# Designing a minibinder against MinC

The target is the probable septum site-determining protein MinC from Caldanaerobius, possibly just one domain of it.

Target sequence: MKDIIEIKGTKNGLTVILDKNEDFEVIKANLDNRFASNKYFFNIPDMRITFKGRKLNSEQYNELKELVESYGFKTNESDYSKLNGDLYEGMTKIIRGTVRSGQKIEYGGNIVILGDVNPGGEVIASGNIIVMGIVRGLVHAGKDGNRDAIVVGFRLQPIQIRIADIMSRSPDDAERPLYPEYAYVKDNLIFIEKL

Starting binder: MSRYFDDDDDVENENGFYVAIDLSGDTEAARRRRRRKFLRLKRASRELADEDESGLYRLRVERDEEDGIEFRIRRVDA

Predicted starting complex, target first:
Amino acid sequence: MKDIIEIKGTKNGLTVILDKNEDFEVIKANLDNRFASNKYFFNIPDMRITFKGRKLNSEQYNELKELVESYGFKTNESDYSKLNGDLYEGMTKIIRGTVRSGQKIEYGGNIVILGDVNPGGEVIASGNIIVMGIVRGLVHAGKDGNRDAIVVGFRLQPIQIRIADIMSRSPDDAERPLYPEYAYVKDNLIFIEKL
Amino acid sequence: MSRYFDDDDDVENENGFYVAIDLSGDTEAARRRRRRKFLRLKRASRELADEDESGLYRLRVERDEEDGIEFRIRRVDA
Repeated sequence: MKDIIEIKGTKNGLTVILDKNEDFEVIKANLDNRFASNKYFFNIPDMRITFKGRKLNSEQYNELKELVESYGFKTNESDYSKLNGDLYEGMTKIIRGTVRSGQKIEYGGNIVILGDVNPGGEVIASGNIIVMGIVRGLVHAGKDGNRDAIVVGFRLQPIQIRIADIMSRSPDDAERPLYPEYAYVKDNLIFIEKL
Repeated sequence: MSRYFDDDDDVENENGFYVAIDLSGDTEAARRRRRRKFLRLKRASRELADEDESGLYRLRVERDEEDGIEFRIRRVDA
């Protein structure tokens, strides 16, 4: 049986090794229980916590930071600066087929479409949208305001794409892409890059 | 004609169009890597959906300036 949390002592504090595959919420609860159950941690002055074992986005890191600080520990700010990737993790619905004209798929998490999104089809997600085929309809990721959401497509040719409160459309003379691409928000604009 | 702008272009999109940028290059190795990432995610998603179409899944997305976008998807036991 593999521990979800592994805590190791070092010369400079504690290293908390997080399971790379377990749900973040389960990891957070397990860590909370471990600290609540071990009173001697509260009596070690200047103890610092370093997280390892998996990447954390800024929100996840801040949640773990707040958690350990509630027990009187501090985190190493230089370790946070090493978390330079974006991480989004959430509940997901998989749609096996193509979203056809007149169809609307809506879900309060991520959506993965194994087929295409045809013109007249709509896909609306509170999280990310990933389409394994060609996107030619309307896609709206991060509907509830999450500007960190992305849209990924085997080929992105949408008439309209929305991420959170940002809406954009394809230029009239846009070339057809030959590569998988992803769309994201930066500086209040939607950008598209090769995956 | 390139779909993408490079860093030297003055791209200001005030009329609601998306901006396509090309920061990753277009070498054969880069194209193959992008295709492999996508096909791995597609295969994993198809296999999961065949086993439990009514199930719930969890998707993890990591974005790294050097490594690009990485994906992992798994089924969640209720």

All structures and binding outcomes here are computed predictions, not measurements.

## The binder's strands and loops

Q: What does N15Y+R74H do to the starting binder? Its N15 makes a backbone hydrogen bond to target R169, and its R74 forms a salt bridge with target D23.

A: The variant scores about level, so the start remains the working design. Y15 finds no steady partner and H74 only grazes target E89. Binder E62 gains a salt bridge with target K55, so the lost contacts may be dispensable or offset.

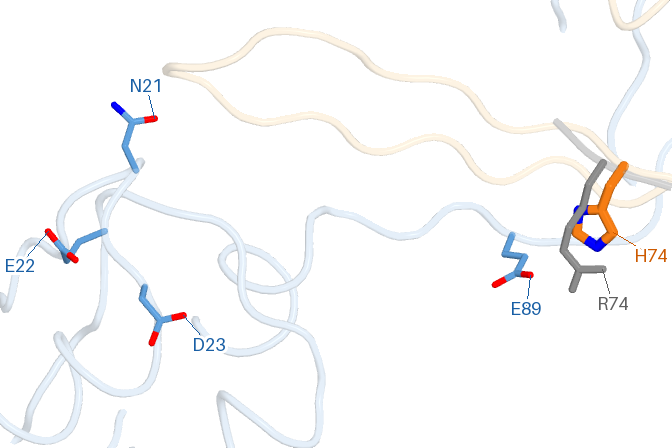
R74H near target D23 and E89, with the old side chain gray, the new one orange and target residues blue. The close-ups each come from a single predicted structure, whose polar contacts are dashed; the discussion ignores those that don't recur across predictions.

Q: How does Y4W+I21Y+R60Y fare? Binder Y4 hydrogen-bonds to target E181, I21 pairs its backbone with target I192, and R60 lies against target L87 and E89.

A: It is predicted to weaken binding and is set aside. W4 keeps the bond to E181 and Y60 makes one to target D23, but Y21 loses the backbone pairing and binder R3 loses backbone partners on the target. Bulkier rings may unsettle this region.

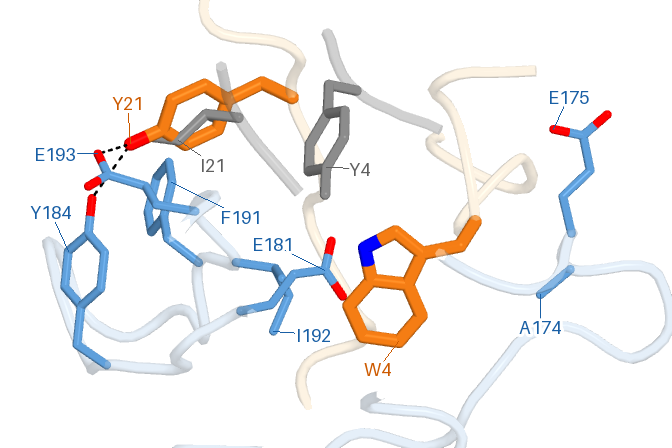
Y4W and I21Y near target E181, F191 and I192, with the old binder overlaid on the new pose.

Q: What about R34L+R60K? R34, on the binder's helix, rests on target L195, while R60 also hydrogen-bonds to the backbone of target K20.

A: This scores far below the working design and is dropped. No reliable pose emerges, so there are no contacts to explain it. R60K preserves charge, making R34L the more drastic chemical change, but neither is isolated.

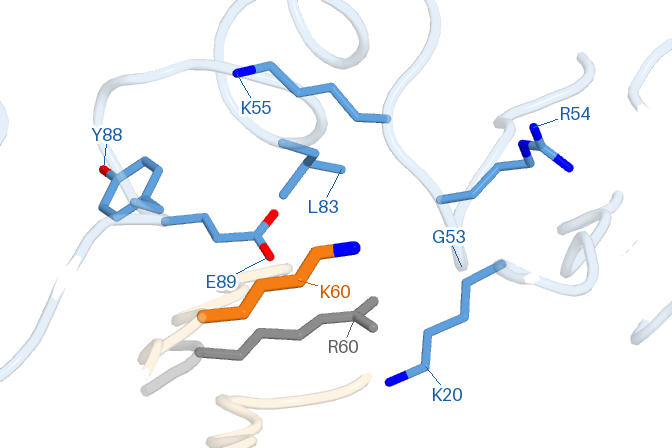
R60K near target K20, R54 and E89.

Q: Does F17I+A20M+L59Y help or hurt? Binder F17 lies along target R169, S170 and P171, and A20 brushes target I192. Binder L59 makes backbone bonds to target G90 and T92, with its side chain against T92, N110 and I130.

A: Predicted binding weakens sharply, the placement becomes uncertain, and the variant is discarded. Tyrosine may be too large for the leucine's site, although the other mutations could also be responsible.

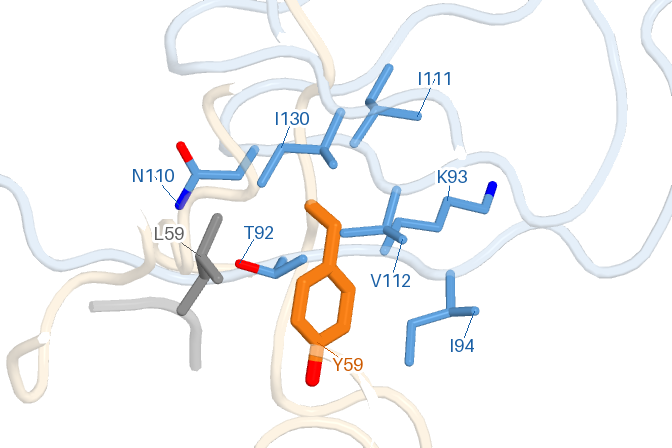
L59Y overlaid on the earlier pose, near target T92, N110 and I130.

## The helix and the strand along target T92

Q: What follows from R31L+Y57F? Binder R31 hardly reaches target Y179. Binder Y57 pairs its backbone with target T92 and sets its ring against T92 and I94.

A: The variant scores above the start and becomes the working design. L31 settles against target Y179 and K194, while F57 keeps the tyrosine's contacts without its hydroxyl. Both mutations put less polar groups against the target, which plausibly favors burial, but their shares are unknown.

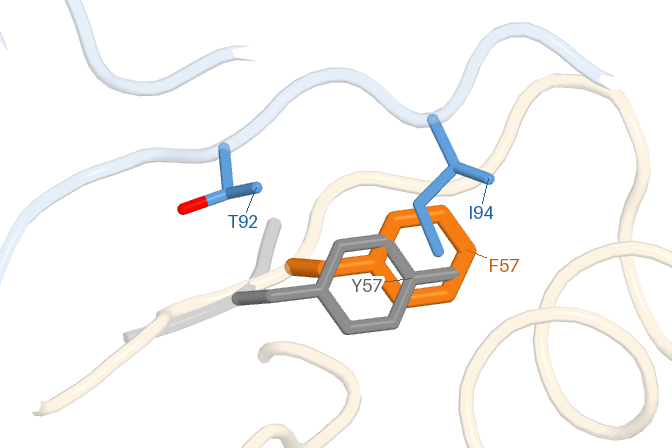
Y57F beside target T92 and I94.

Q: How about E53Q+R60P+R74N? In the working design, binder E53 just touches target R96, R60 rests on target E89, and R74 skims E89.

A: It scores far lower, with no trustworthy pose, and is not kept. Proline lacks a backbone NH and could distort the strand right beside binder L59. Removing charges near oppositely charged target residues may also contribute.

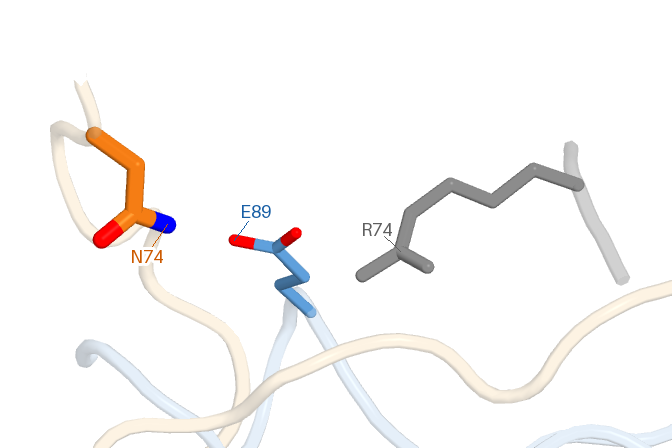
R74N overlaid on the earlier pose, near target E89.

Q: What happens with Y4M+R46E+F57M? Binder Y4 contacts target E181 and K194, R46 leans on target L114, and F57 covers target T92 and I94.

A: Binding is predicted to weaken greatly, so the working design stands. The pose shifts, M4 has no lasting contact, and binder R3 loses its salt bridge to target E181. E46 and M57 keep their predecessors' partners. The charge reversal near target R96 or the loss of a rigid ring could matter, but the contacts do not settle it.

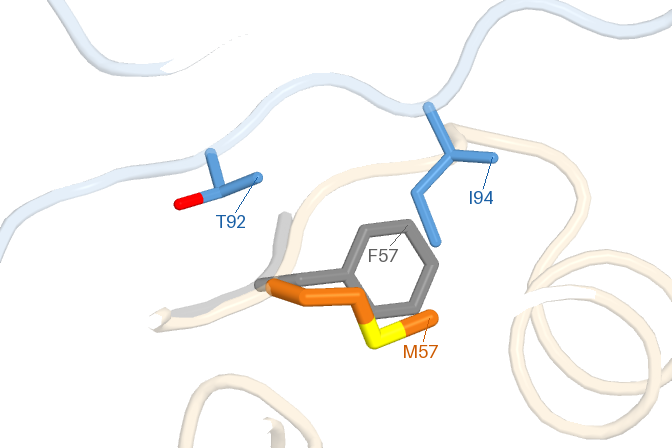
F57M beside target T92 and I94.

Q: Where does L31R+R60L land? Binder L31 sits against target Y179 and K194, and R60 against target E89.

A: It scores about the same and is not adopted. R31 brings a positive charge close to target K194, and L60 only brushes target Y88 and E89. Undoing R31L with so little effect hints that Y57F mattered in the earlier gain, though R60L could be masking a loss.

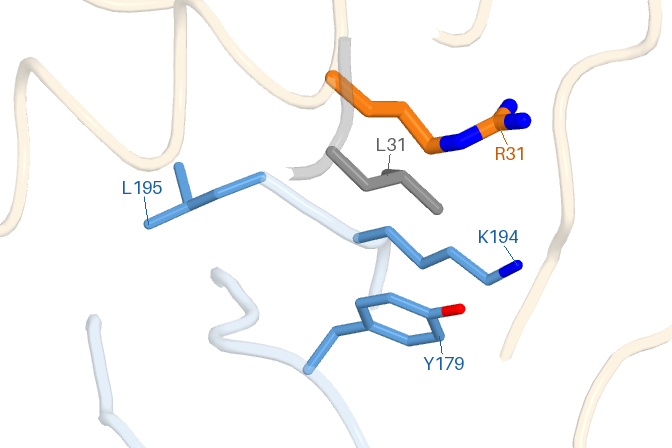
L31R near target Y179, K194 and L195.

Q: And G16N+R60K? Binder G16 pairs its backbone with target R169, while R60 contacts target E89.

A: Predicted binding is essentially unchanged, and so is the working design. N16 keeps the pairing, and K60 adds a salt bridge to target D86 for no net benefit. Since lysine is tolerated here, suspicion for the R34L+R60K result moves toward R34L, although the background differs.

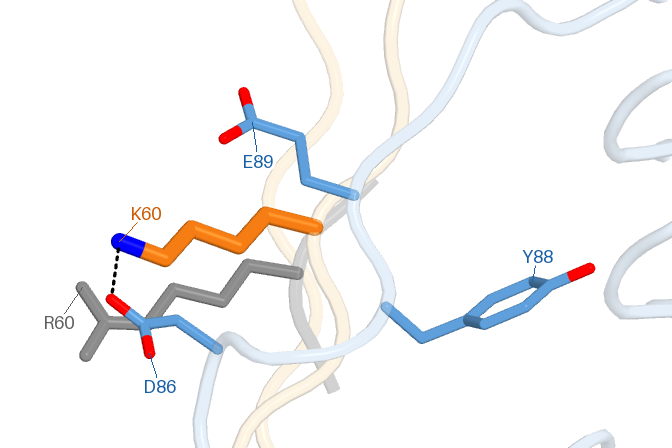
R60K near target D86, Y88 and E89.

## The N-terminal segment and the central contacts

Q: What comes of Y4L+Y18V? Binder Y4 hydrogen-bonds to target E181. Binder Y18 bonds to target R169 and S170 and nestles among P158, P171, I190 and I192.

A: This is predicted to strengthen binding, and it becomes the working design. Neither new residue holds a steady target contact, and binder R3 loses several. The pose shifts, bringing binder I21 onto target L195 and binder L23 onto target Y182 and L195. Releasing the N-terminal contacts may permit a better fit elsewhere, though neither mutation can be credited alone.

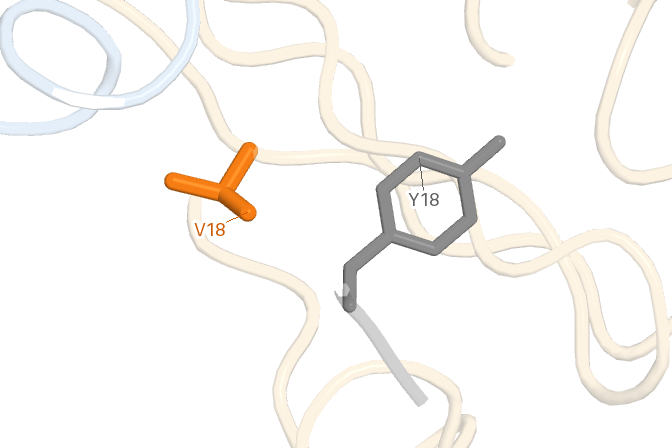
Y18V, with the old binder overlaid on the new pose and no target residue close enough to draw.

Q: How does L31V+A49V+L59K compare? Binder L31 touches target Y179, A49 meets target I94 and R96, and L59 sits among target T92, N110 and I130.

A: It scores far below the working design, cannot be placed with confidence, and is abandoned. Lysine would put a charge against nonpolar I130, and branched valines suit a helix poorly. As with L59Y, replacing this leucine accompanies a large loss without being its proven cause.

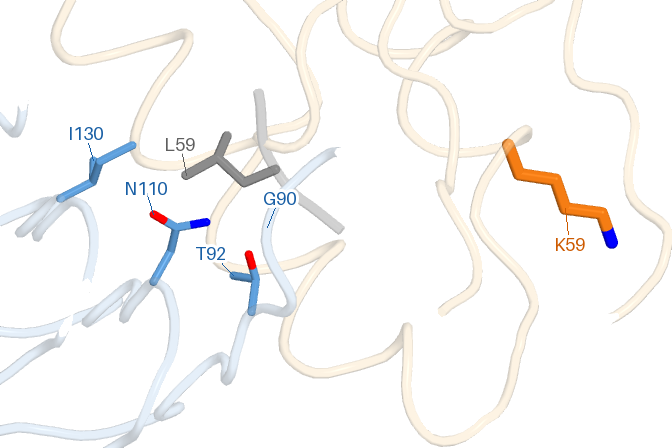
L59K overlaid on the earlier pose, near target G90, T92, N110 and I130.

Q: What is the effect of F38L+R58M? Binder F38 spans target M132, V152, G153, F154, P180 and L195. Binder R58 runs along target E89, G90 and M91.

A: Predicted binding weakens, and the variant is left behind. M58 keeps the same neighbors, but L38 no longer reaches G153 or L195. The pose moves, and binder I21 and L23 lose their hold on the target. Leucine probably fills this broad hydrophobic site less well than a ring.

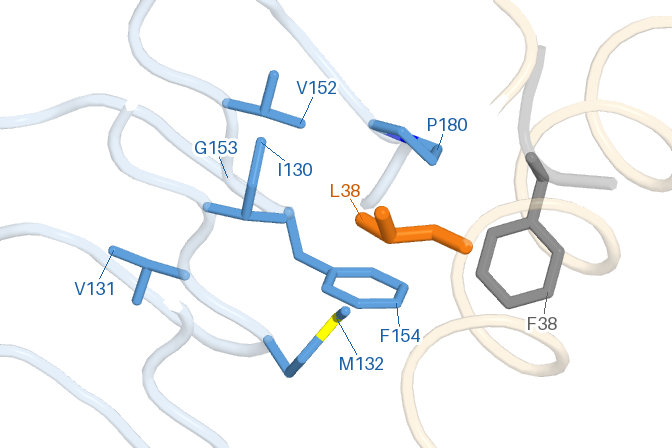
F38L near target M132, V152, F154 and P180, with the old binder overlaid on the new pose.

## The helix, from target Y179 to R96

Q: What does R34V+R35T+I73F bring? Binder R34 lies on target L195. Binder R35 lies across target F154, Y179 and P180 and hydrogen-bonds to the backbone of L178. Binder I73 grazes target V112.

A: The variant scores far lower and is not carried forward. V34 touches target P180 and L195, but T35 scarcely reaches Y179 and P180, and F73 has no stable partner. Short, branched residues probably sacrifice both reach and helix stability.

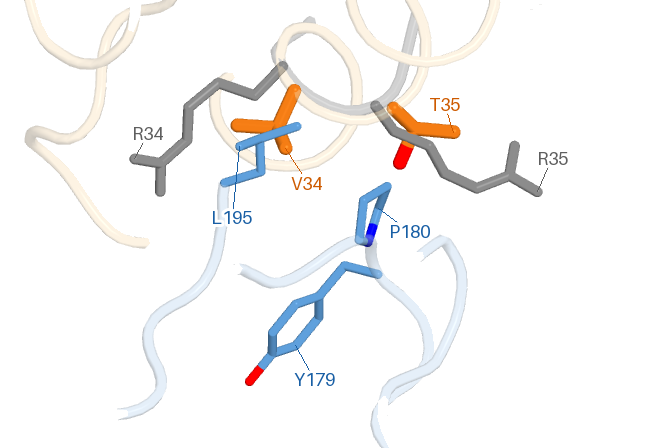
R35T and R34V near target Y179, P180 and L195, with the old binder overlaid on the new pose.

Q: How do larger residues fare there, in R34M+R35Y? The binder's two arginines again start against target L195 and the L178–P180 loop.

A: They are predicted to weaken binding greatly and are not retained. M34 contacts target Y179, K194 and L195, and Y35 keeps the bond to L178. Yet the pose shifts, and binder I21 and L23 come away. Size alone seems insufficient, so arginine's charge or shape may matter.

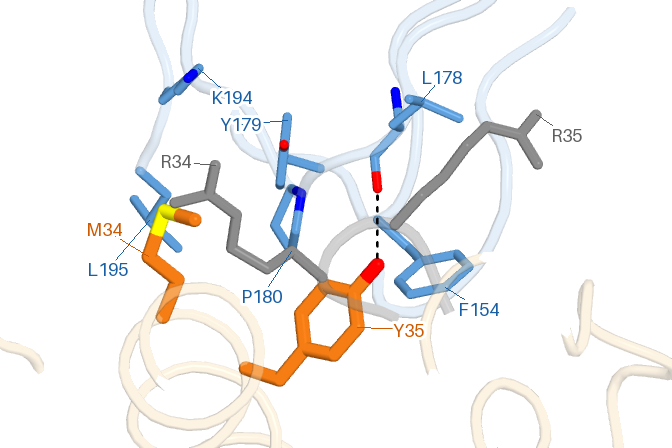
R35Y and R34M near target F154, Y179 and L195, with the old binder overlaid on the new pose.

Q: What about A49L+L56Q+E70L? Binder A49 contacts target I94 and R96, L56 skims target T92, and E70 has no steady target partner.

A: The variant scores above the working design and replaces it. L49 lies against I94 and R96, Q56 meets target M91, and L70 stays off the interface. Binder R34 gains hydrogen bonds to the backbone of target K194 and L195, and the backbone of binder L31 gains one to target Y179. Leucine may cover I94 more fully and seat the helix better, but the mutations are not separated.

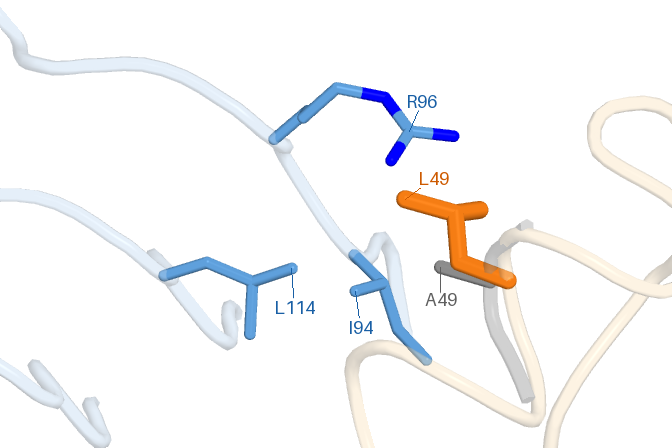
A49L near target I94, R96 and L114.

Q: What results from L31V+E62L? Binder L31 rests on and hydrogen-bonds to target Y179, and binder E62 touches target L87.

A: It scores far below, gives no dependable pose, and is dropped. Both variants containing L31V end this way, whereas arginine was tolerated earlier. That suggests position 31 prefers a helix-friendly residue, although E62L may contribute.

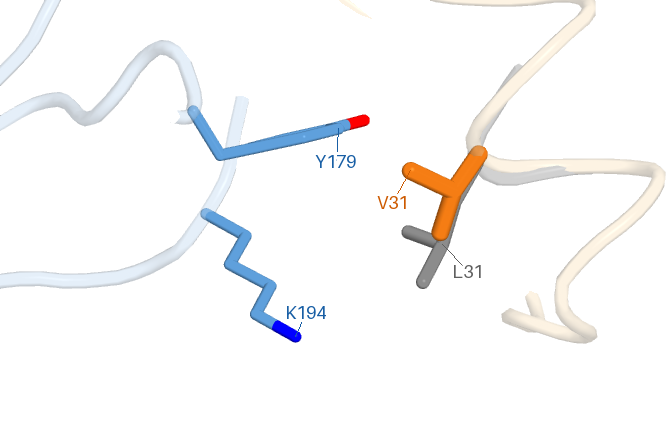
L31V overlaid on the earlier pose, near target Y179 and K194.

Q: How does R34S+F38M turn out? Binder R34 bonds to the backbone of target K194 and L195, and binder F38 occupies the site around target M132, V152 and F154.

A: Binding is predicted to weaken, and the working design stays. M38 keeps the ring's partners and adds target I130, but S34 loses the hydrogen bonds. The pose shifts, again detaching binder I21 and L23. Serine is probably too short, and flexible methionine may brace the helix less firmly.

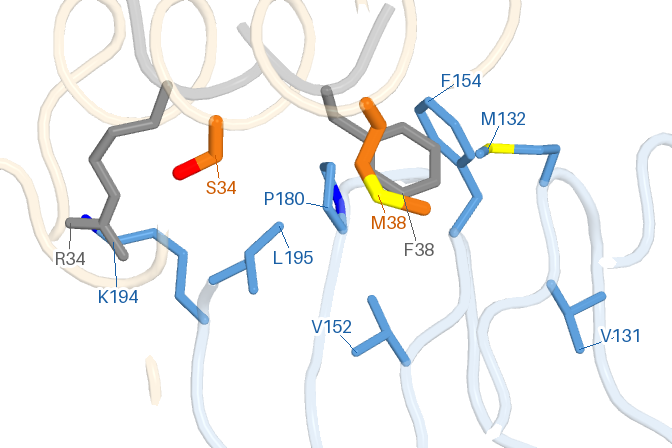
F38M and R34S near target M132, F154, K194 and L195.

## The whole interface

The best design carries Y4L+Y18V+R31L+A49L+L56Q+Y57F+E70L. It scores far above the start, with a confidently predicted interface.

Final binder: MSRLFDDDDDVENENGFVVAIDLSGDTEAALRRRRRKFLRLKRASRELLDEDESGQFRLRVERDEEDGILFRIRRVDA

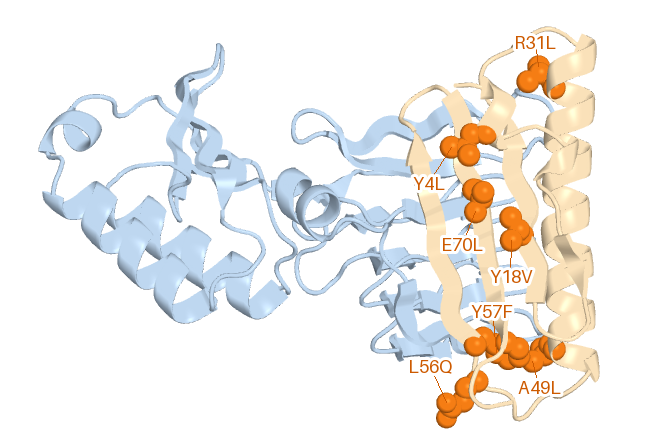
The final complex, with the target pale blue, the binder pale orange and the mutated side chains as orange spheres.

The predictions favor a binder that pairs a strand with target G90 and T92 while laying a helix over the adjacent hydrophobic surface. On the strand, they favor an aromatic residue at binder position 57 over target I94, and leucine at 59 against target I130. On the helix, they favor F38 over target M132, V152, F154 and P180, and L49 against target I94. Binder I21, L23 and I69 add nonpolar cover around target Y182 and L195.

Around this core, the predictions favor long arginines at binder positions 34 and 35, by the target's C-terminus and Y179 loop, and acidic D50 and E53 opposite target R96. Binder position 60 tolerates lysine or leucine, and the N-terminal contacts appear expendable.

Because mutations always come in groups here, the cautions are inferences. The predictions argue against tyrosine or lysine at binder position 59, proline in that strand, short branched residues at 31, 34 and 35, and giving up the ring at 38 or 57.